# Nanobody design against an immunity 53 family protein

The target is an immunity 53 family protein from Alteromonadales.

Target sequence: MSNIVEIQEWFLSQCDEDWEHSYGIKIETLDNPGWRIEIDLSETLLENAVFEPVQLDYESDNNWLTCFVEDNKFKCACGPTMLDKGFELFLKWSKGI

Starting nanobody, numbered sequentially along the chain: QVQLQESGGGLVQAGGSLRLSCVASGRISDSNAMVWFRQAPGKERKFVAAILLDSTRYAESVKGRFTISRDNAKNTVHLQMNSLKPEDTAVYYCHSLSYDDAKMYWGKGTQVTVSS

Structure prediction before any mutation:
């Protein structure tokens, strides 16, 4: 199953006619170029879970990633080819709690 | 643009210690990943240590000997290197991955030479 399908399933599982009015997932392009992912963790099973921060640096402006949890958000910034890796890291974490 | 400047390198005998410093020209926060890499002559750059928020990581070859720390008030990251070995000889680079800027920054490096 692709990571994008699993992200969609995770988002749907949070939707209870209340959560999605205040929280959600933001994915945007950056002009560096790259991507930013922010996933709200408030009132989810991940709210108090520990995420070990991840740094991936393949010595390329295209192939880098930094991920951490701060302010009840999973935060990831990455190069243009690393979006799927950002999803993979979130999904692995969400399944391992 | 953020500029990173390393200092504290030099020549030291095996078993000795050095403390590297990296000063940033812009504001550094806990959400900036600060990383040390090293590069021996003719080899690829290798990860040494990283700090992000309250989390630190080390390459297996330096665990127990090197300590990374951050002083946000001085925009500075340190690498304390103890029990140095000849194989630690390299140019050491400070590196930053900034979530807020969505950019990577590299310092110019500082030479560490460990004589046997």
């Amino acid at each position: 199953m692709s990571n994008i399908v699993e992200i969609q399933e995770w988002f749907l599982s949070q939707c209870d006619e209340d959560w999605e009015h205040s929280y959600g997932i933001k994915i945007e392009t950056l002009d560096n170029p790259g991507w930013r992912i922010e996933i709200d963790l408030s009132e989810t099973l991940l709210e108090n879970a520990v995420f070990e921060p991840v740094q991936l640096d393949y010595e390329s402006d295209n192939n880098w990633l930094t991920c951490f949890v701060e302010d009840n958000k999973f935060k990831c910034a990455c190069g243009p080819t690393m979006l799927d890796k950002g999803f993979e890291l979130f999904l692995k974490w969400s399944k391992g709690i | 643009q953020v500029q990173l400047q390393e200092s504290g390198g030099g020549l030291v005998q095996a078993g000795g210690s050095l403390r590297l410093s990296c000063v940033a020209s812009g504001r550094i926060s806990d959400s900036n990943a600060m990383v040390w890499f090293r590069q021996a002559p003719g080899k690829e750059r290798k990860f040494v240590a990283a700090i992000l928020l309250d989390s630190t990581r080390y390459a297996e070859s330096v665990k127990g000997r090197f300590t990374i720390s951050r002083d946000n008030a001085k925009n500075t990251v340190h690498l304390q290197m103890n029990s140095l070995k000849p194989e630690d000889t390299a140019v050491y680079y400070c590196h930053s991955l900034s979530y807020d800027d969505a950019k990577m920054y590299w310092g110019k490096g500082t030479q560490v030479t460990v004589s046997s």

All structures and binding effects described here are computational predictions, not measurements.

## CDR3 and the other binding loops

Consider Ala102Gly, in the binder's CDR3. Relative to the starting design, predicted affinity is raised, and this variant becomes the template. Alanine packs against target Leu30 and Trp64, whereas glycine makes a backbone hydrogen bond to target Asn32. Other hydrogen bonds rearrange too, suggesting that glycine's flexibility lets the loop settle differently.

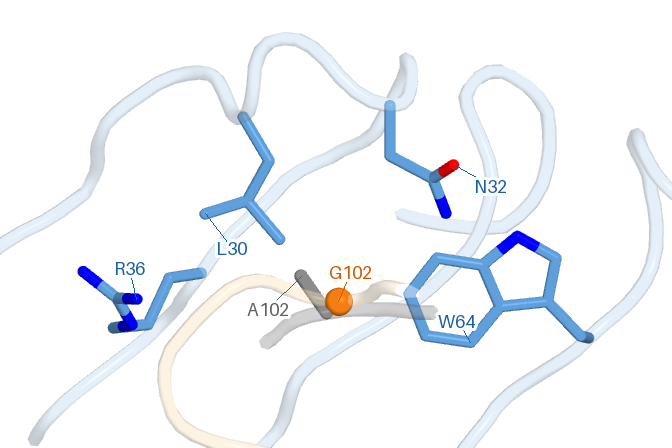
Ala102Gly near target Leu30, Asn32 and Trp64, with the old side chain gray, the new one orange and target residues blue. These views use one predicted model apiece and draw its polar contacts as dashes; only those that persist from model to model count as bonds in the text.

Leu97Lys, also in CDR3, seems to diminish predicted affinity greatly. Leucine contacts target Trp64 and Thr66, but lysine keeps only Trp64. A charge is probably ill suited to this largely nonpolar patch.

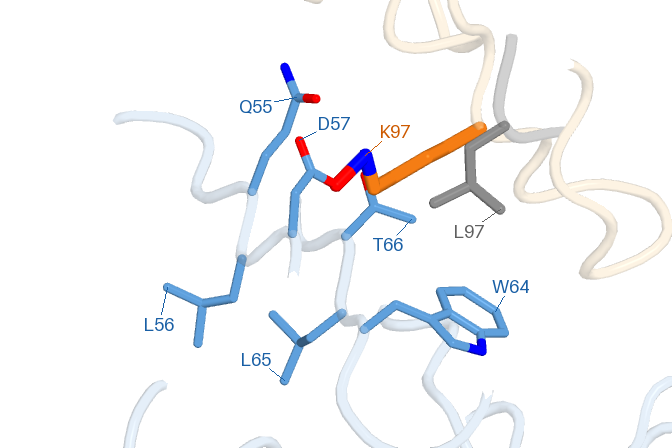
Leu97Lys beside target Trp64 and Thr66.

Relative to the template, Tyr99Ser in CDR3 makes the modelled interaction much weaker. Tyrosine lies against target Arg36, Glu38, Phe68, Lys75, Cys76 and Ala77, and hydrogen-bonds to Glu38. Serine is probably too small to cover this surface, and the binder has no reliable placement.

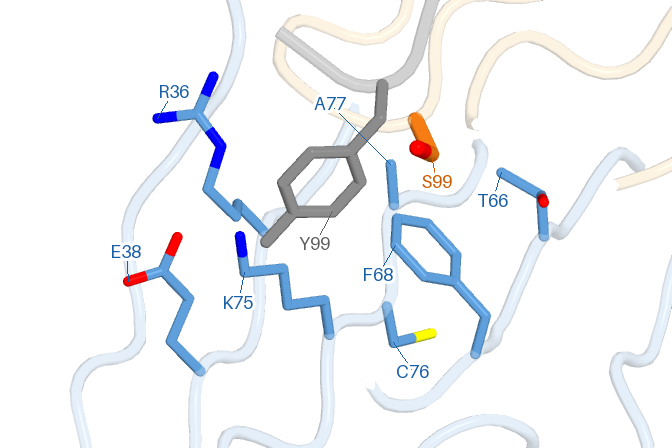
Tyr99Ser with target Arg36, Glu38, Phe68 and Lys75.

The bottom line on Ser31Lys (CDR1) with Ser55Leu (CDR2) is much poorer predicted binding. In the template, binder Ser31 touches target Phe68, while binder Ser55 hydrogen-bonds to target Glu52 and rests on Pro53. The variant's orientation is uncertain, and neither enlargement can be blamed individually.

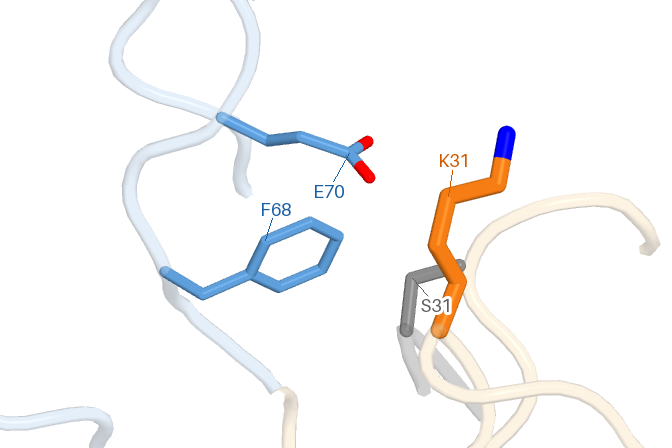
Ser31Lys near target Phe68 and Glu70.

Relative to the template, Gly102Lys seems to strongly disfavor complex formation in the model. Lysine keeps the backbone bond to target Asn32, gains a salt bridge to Glu28 and packs against Leu30 and Arg36. Repulsion from Arg36 and the loss of glycine's flexibility may outweigh these additions.

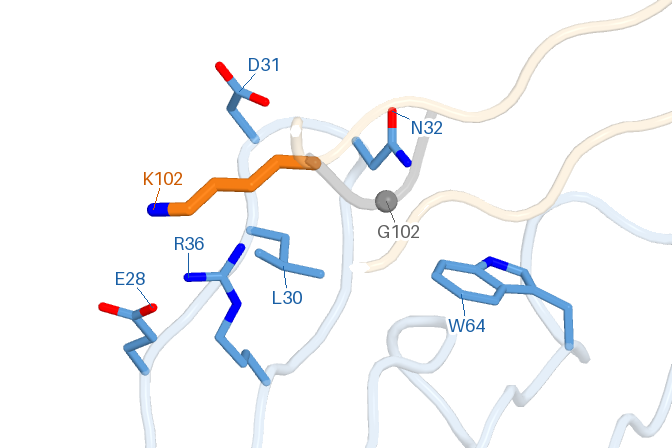
Gly102Lys among target Glu28, Leu30, Asn32 and Arg36.

Tyr99Val is predicted to make the binder bind worse. Valine retains target Phe68, Lys75, Cys76 and Ala77 and adds Thr66, but misses Arg36 and Glu38. Its nonpolar bulk may explain why it costs less than serine.

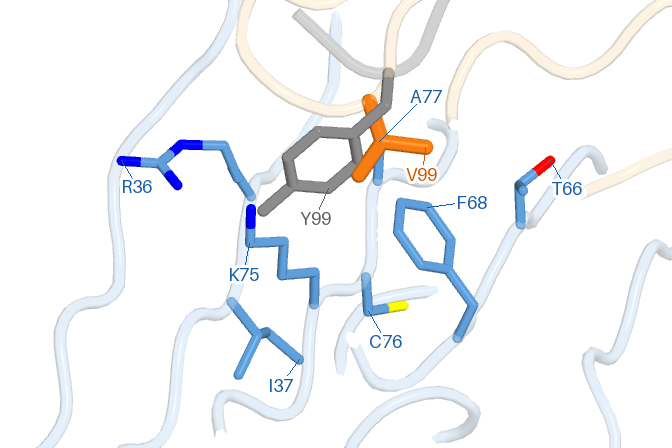
Tyr99Val with target Thr66, Phe68, Lys75 and Ala77.

Consider Tyr99Glu. Predicted affinity is sharply lowered, and no dependable bound arrangement emerges. Although target Arg36 and Lys75 are positive, a carboxylate presumably cannot replace the ring's packing, and it may repel target Glu38.

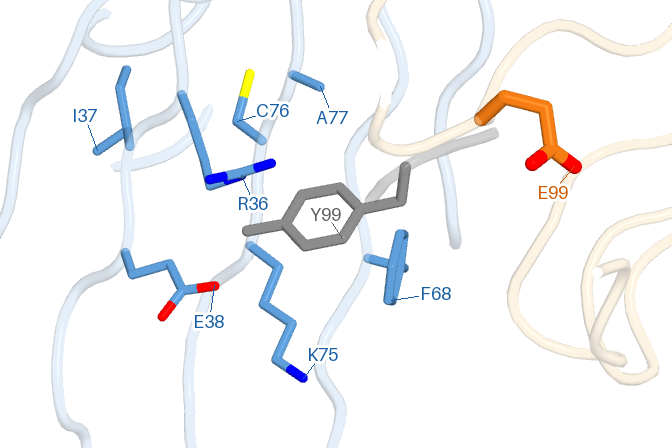
Tyr99Glu, laid onto the template's pose, near target Arg36, Glu38 and Lys75.

Leu97Asp with Gly102Tyr seems to diminish computed affinity greatly, leaving the binder's position unresolved. The pair puts a charge where leucine meets target Trp64 and Thr66, and a large ring where glycine bonds to target Asn32. Either could be responsible.

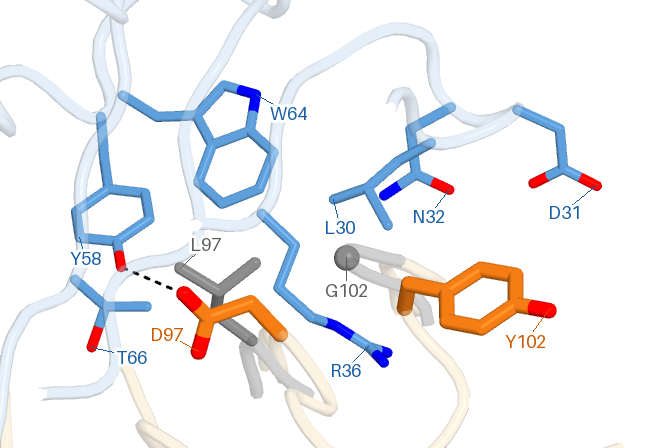
Leu97Asp and Gly102Tyr near target Asn32, Trp64 and Thr66.

## CDR1 and CDR2 around target Phe68

Relative to the template, Ser31Tyr makes the predicted interaction much weaker. Tyrosine keeps serine's contact with target Phe68 and also reaches Glu70. These contacts do not explain the loss, though the site may suit only a small residue.

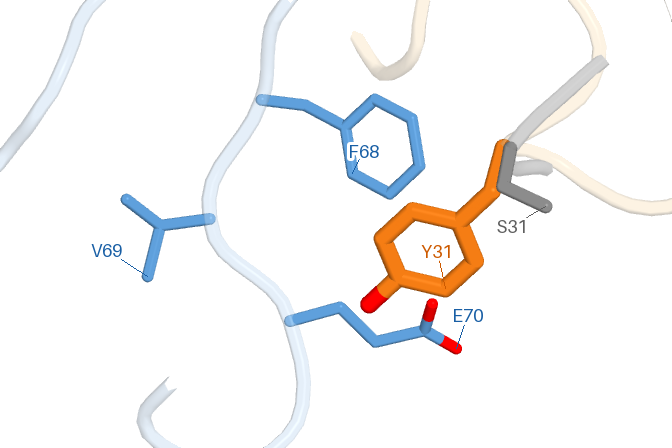
Ser31Tyr beside target Phe68 and Glu70.

The bottom line on Leu52Asn with Arg57Thr, both in CDR2, is poorer predicted binding. Leucine touches target Pro53 and Phe68, while asparagine keeps only Pro53. Arginine hydrogen-bonds to the backbone of target Gln55, while threonine finds no lasting partner. Both losses may contribute.

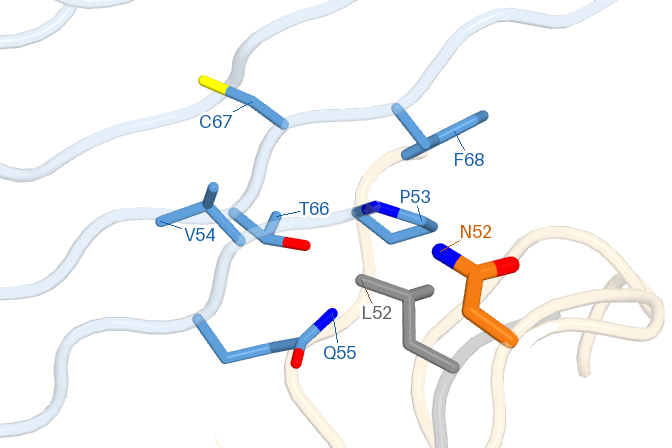
Leu52Asn near target Pro53, Gln55 and Phe68.

## The target's Asp31–Asn32 loop

Ala33Pro (CDR1) with Lys103Tyr (CDR3) seems to favor complex formation in the model, and both enter the template. Proline, like alanine, rests on target Gln55. Lysine only grazes target Asp31 and Asn32, whereas tyrosine lies against both and hydrogen-bonds to Asp31. Binder Asp101 also gains a backbone bond to target Asn32. Better coverage of this loop and a stiffer CDR1 are both plausible causes.

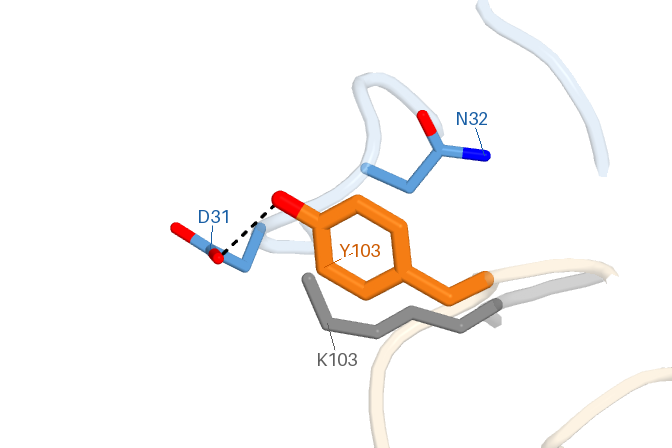
Lys103Tyr against target Asp31 and Asn32.

The reversion Gly102Ala is predicted to make the binder bind much worse. Alanine regains target Leu30 and Trp64 and keeps its backbone bond to Asn32, but binder Asp101 loses its own bond to Asn32, and binder Phe47 and Arg57 lose target Tyr58. Even a methyl group here appears to shift the wider interface.

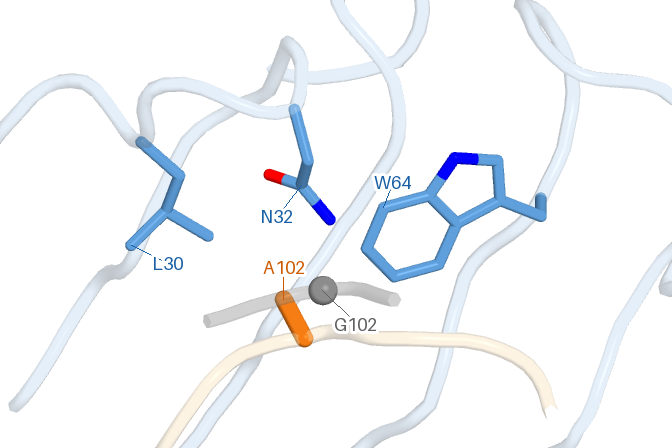
Gly102Ala near target Leu30, Asn32 and Trp64.

## Around target Tyr58 and Trp64

Consider His95Met, at the base of CDR3. Predicted affinity is raised, and the template takes on the change. Methionine gives up histidine's hydrogen bond to the backbone of target Tyr58 but still packs against that residue. Binder Pro33 now reaches Tyr58, and framework Phe47 engages target Glu59, while binder Arg57 and Trp106 lose contacts with Tyr58 and Glu59, respectively. A flexible nonpolar chain may seat this target loop better.

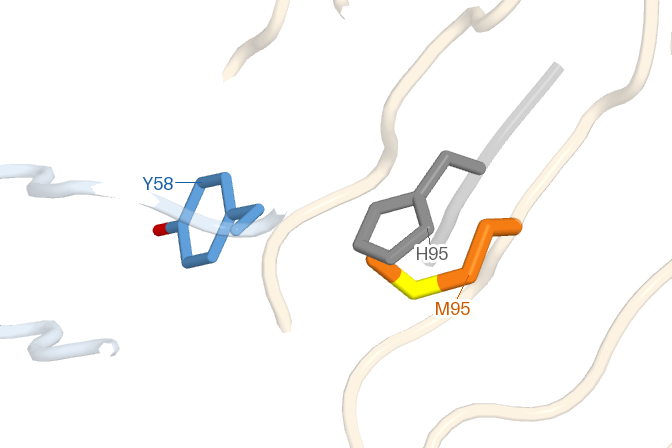
His95Met beside target Tyr58.

Leu97Phe seems to diminish modelled affinity greatly. The ring keeps target Trp64 but trades Thr66 for Ala77, and binder Asp101 loses its backbone bond to target Asn32. Lysine also loses Thr66, so leucine's shape probably matters as well as its hydrophobicity.

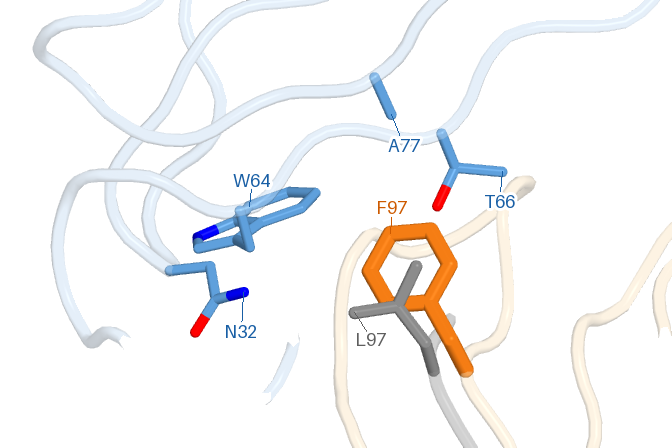
Leu97Phe among target Trp64, Thr66 and Ala77.

Relative to the template, Ile51Ser (CDR2) with Met104Glu (CDR3) makes the predicted interaction weaker. Binder position 51 only brushes target Gln55 in either form. Methionine packs against target Tyr58 and Trp64, whereas glutamate scarcely reaches Tyr58. Binder Met95 loses Tyr58, and binder Ser55 loses its bond to target Glu52. Lost packing is a likely cause, although Ile51Ser may contribute.

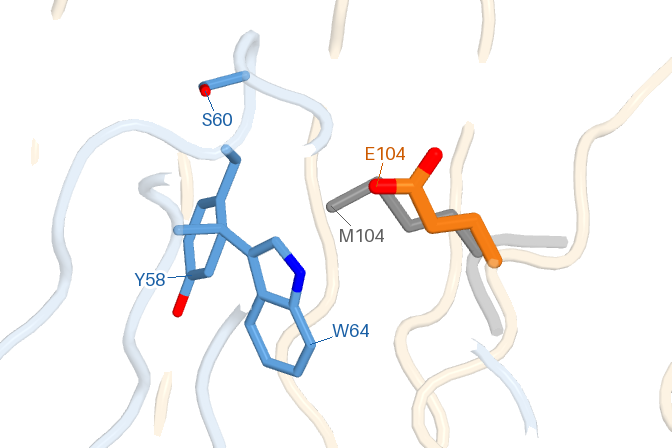
Met104Glu near target Tyr58, Ser60 and Trp64.

## CDR3 positions 100 to 104

The bottom line on Asp100Val is that predicted binding is essentially unaffected, and the template keeps aspartate. Both residues hydrogen-bond to target Arg36 through their backbone, which probably explains the tolerance.

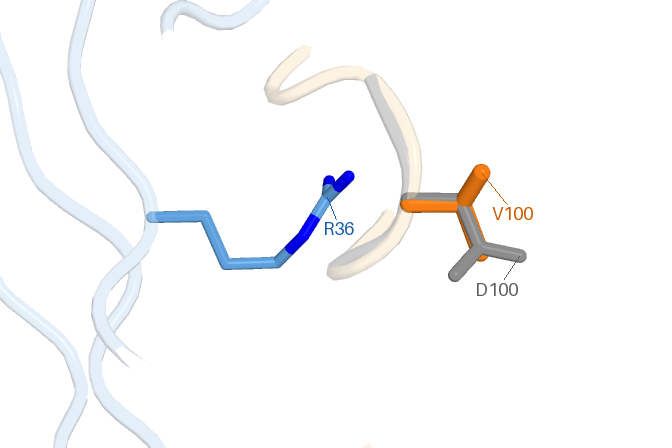
Asp100Val beside target Arg36.

Relative to the template, Met104Leu seems to strongly disfavor the modelled complex. Leucine loses target Trp64 and retains only a marginal contact with Tyr58, while binder Phe47 separates from target Glu59. Since glutamate also misses Trp64, the site may need a chain that is both long and nonpolar.

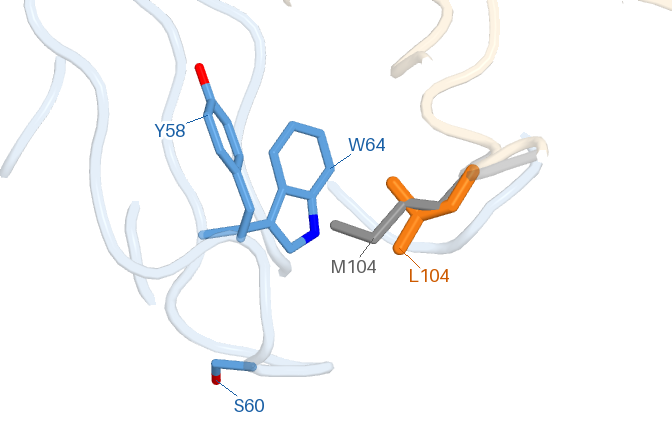
Met104Leu near target Tyr58 and Trp64.

Gly102Leu with Met104Leu is predicted to make the binder bind much worse. Leu102 keeps the backbone bond to target Asn32 and adds packing against Leu30, Asn32, Gly34, Trp64 and Ala77. Leu104 loses both target aromatics, and binder Asp101 loses its bond to Asn32. Met104Leu is very costly alone, so these added contacts evidently provide no rescue.

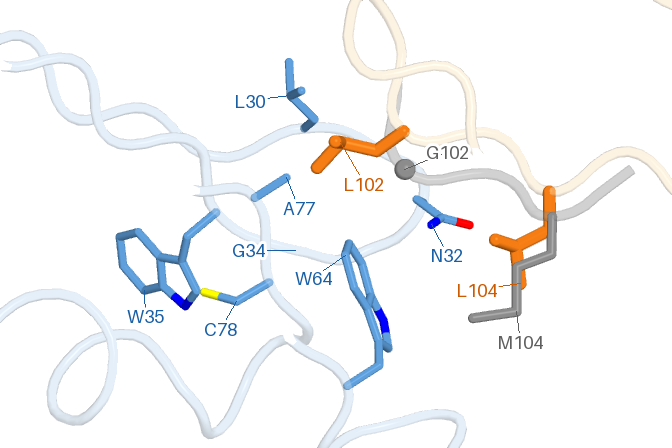
Gly102Leu and Met104Leu near target Leu30, Asn32, Trp64 and Ala77.

Consider Gly102Tyr with Tyr103Ile. Predicted affinity is sharply lowered. Tyr102 keeps the backbone bond to target Asn32 and reaches Leu30, Arg36, Trp64 and Ala77. Isoleucine, however, loses Tyr103's hold on target Asp31 and Asn32, and the bond from binder Asp101 to Asn32 disappears. The two effects cannot be separated.

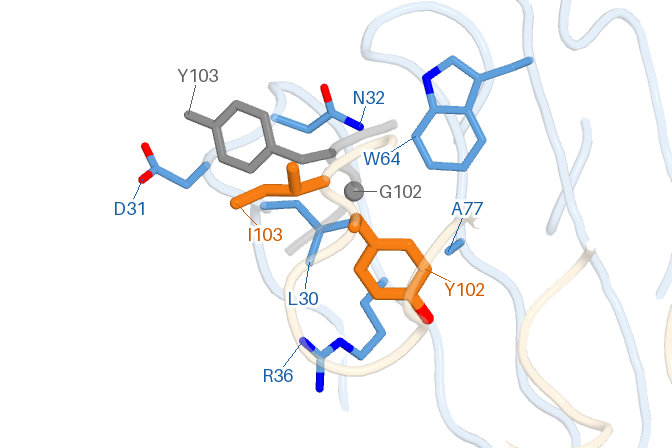
Gly102Tyr and Tyr103Ile near target Leu30, Asp31, Asn32 and Trp64.

## What the target wants from a binder

The best design carries Ala33Pro, His95Met, Ala102Gly and Lys103Tyr. It is predicted to bind far better than the starting nanobody, with a confidently modelled interface.

Final sequence: QVQLQESGGGLVQAGGSLRLSCVASGRISDSNPMVWFRQAPGKERKFVAAILLDSTRYAESVKGRFTISRDNAKNTVHLQMNSLKPEDTAVYYCMSLSYDDGYMYWGKGTQVTVSS

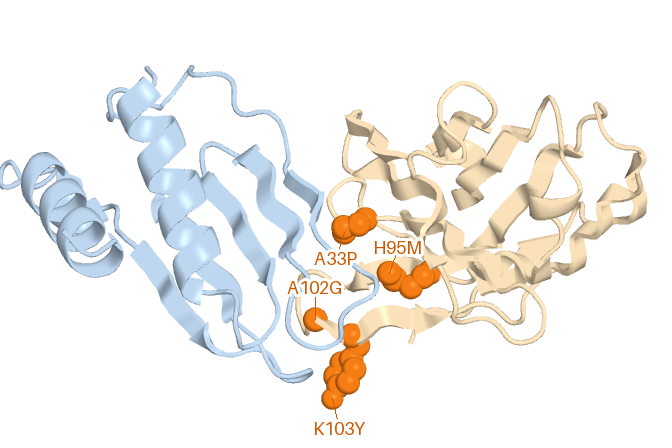
The final complex, with the target pale blue, the binder pale orange and side chains that differ from the start as orange spheres.

The predictions favor an interface carried largely by CDR3. Binder position 99 needs a large aromatic, with tyrosine spanning the target's strands and bonding to Glu38. Leu97 fits target Trp64 and Thr66, Met104 bridges target Tyr58 and Trp64, and methionine suits position 95 beside Tyr58. At the target's Asp31–Asn32 loop, the models prefer glycine at binder position 102 and support tyrosine at 103, though its gain is seen only together with Pro33. Position 100 binds through its backbone and tolerates valine.

Outside CDR3, the predictions favor keeping binder Ser31 small beside target Phe68 and, on evidence from paired changes only, retaining binder Leu52, Ser55 and Arg57. They argue against small or acidic residues at 99, charge or an aromatic ring at 97, leucine and probably glutamate at 104, and added side chains at 102, even those that create new contacts.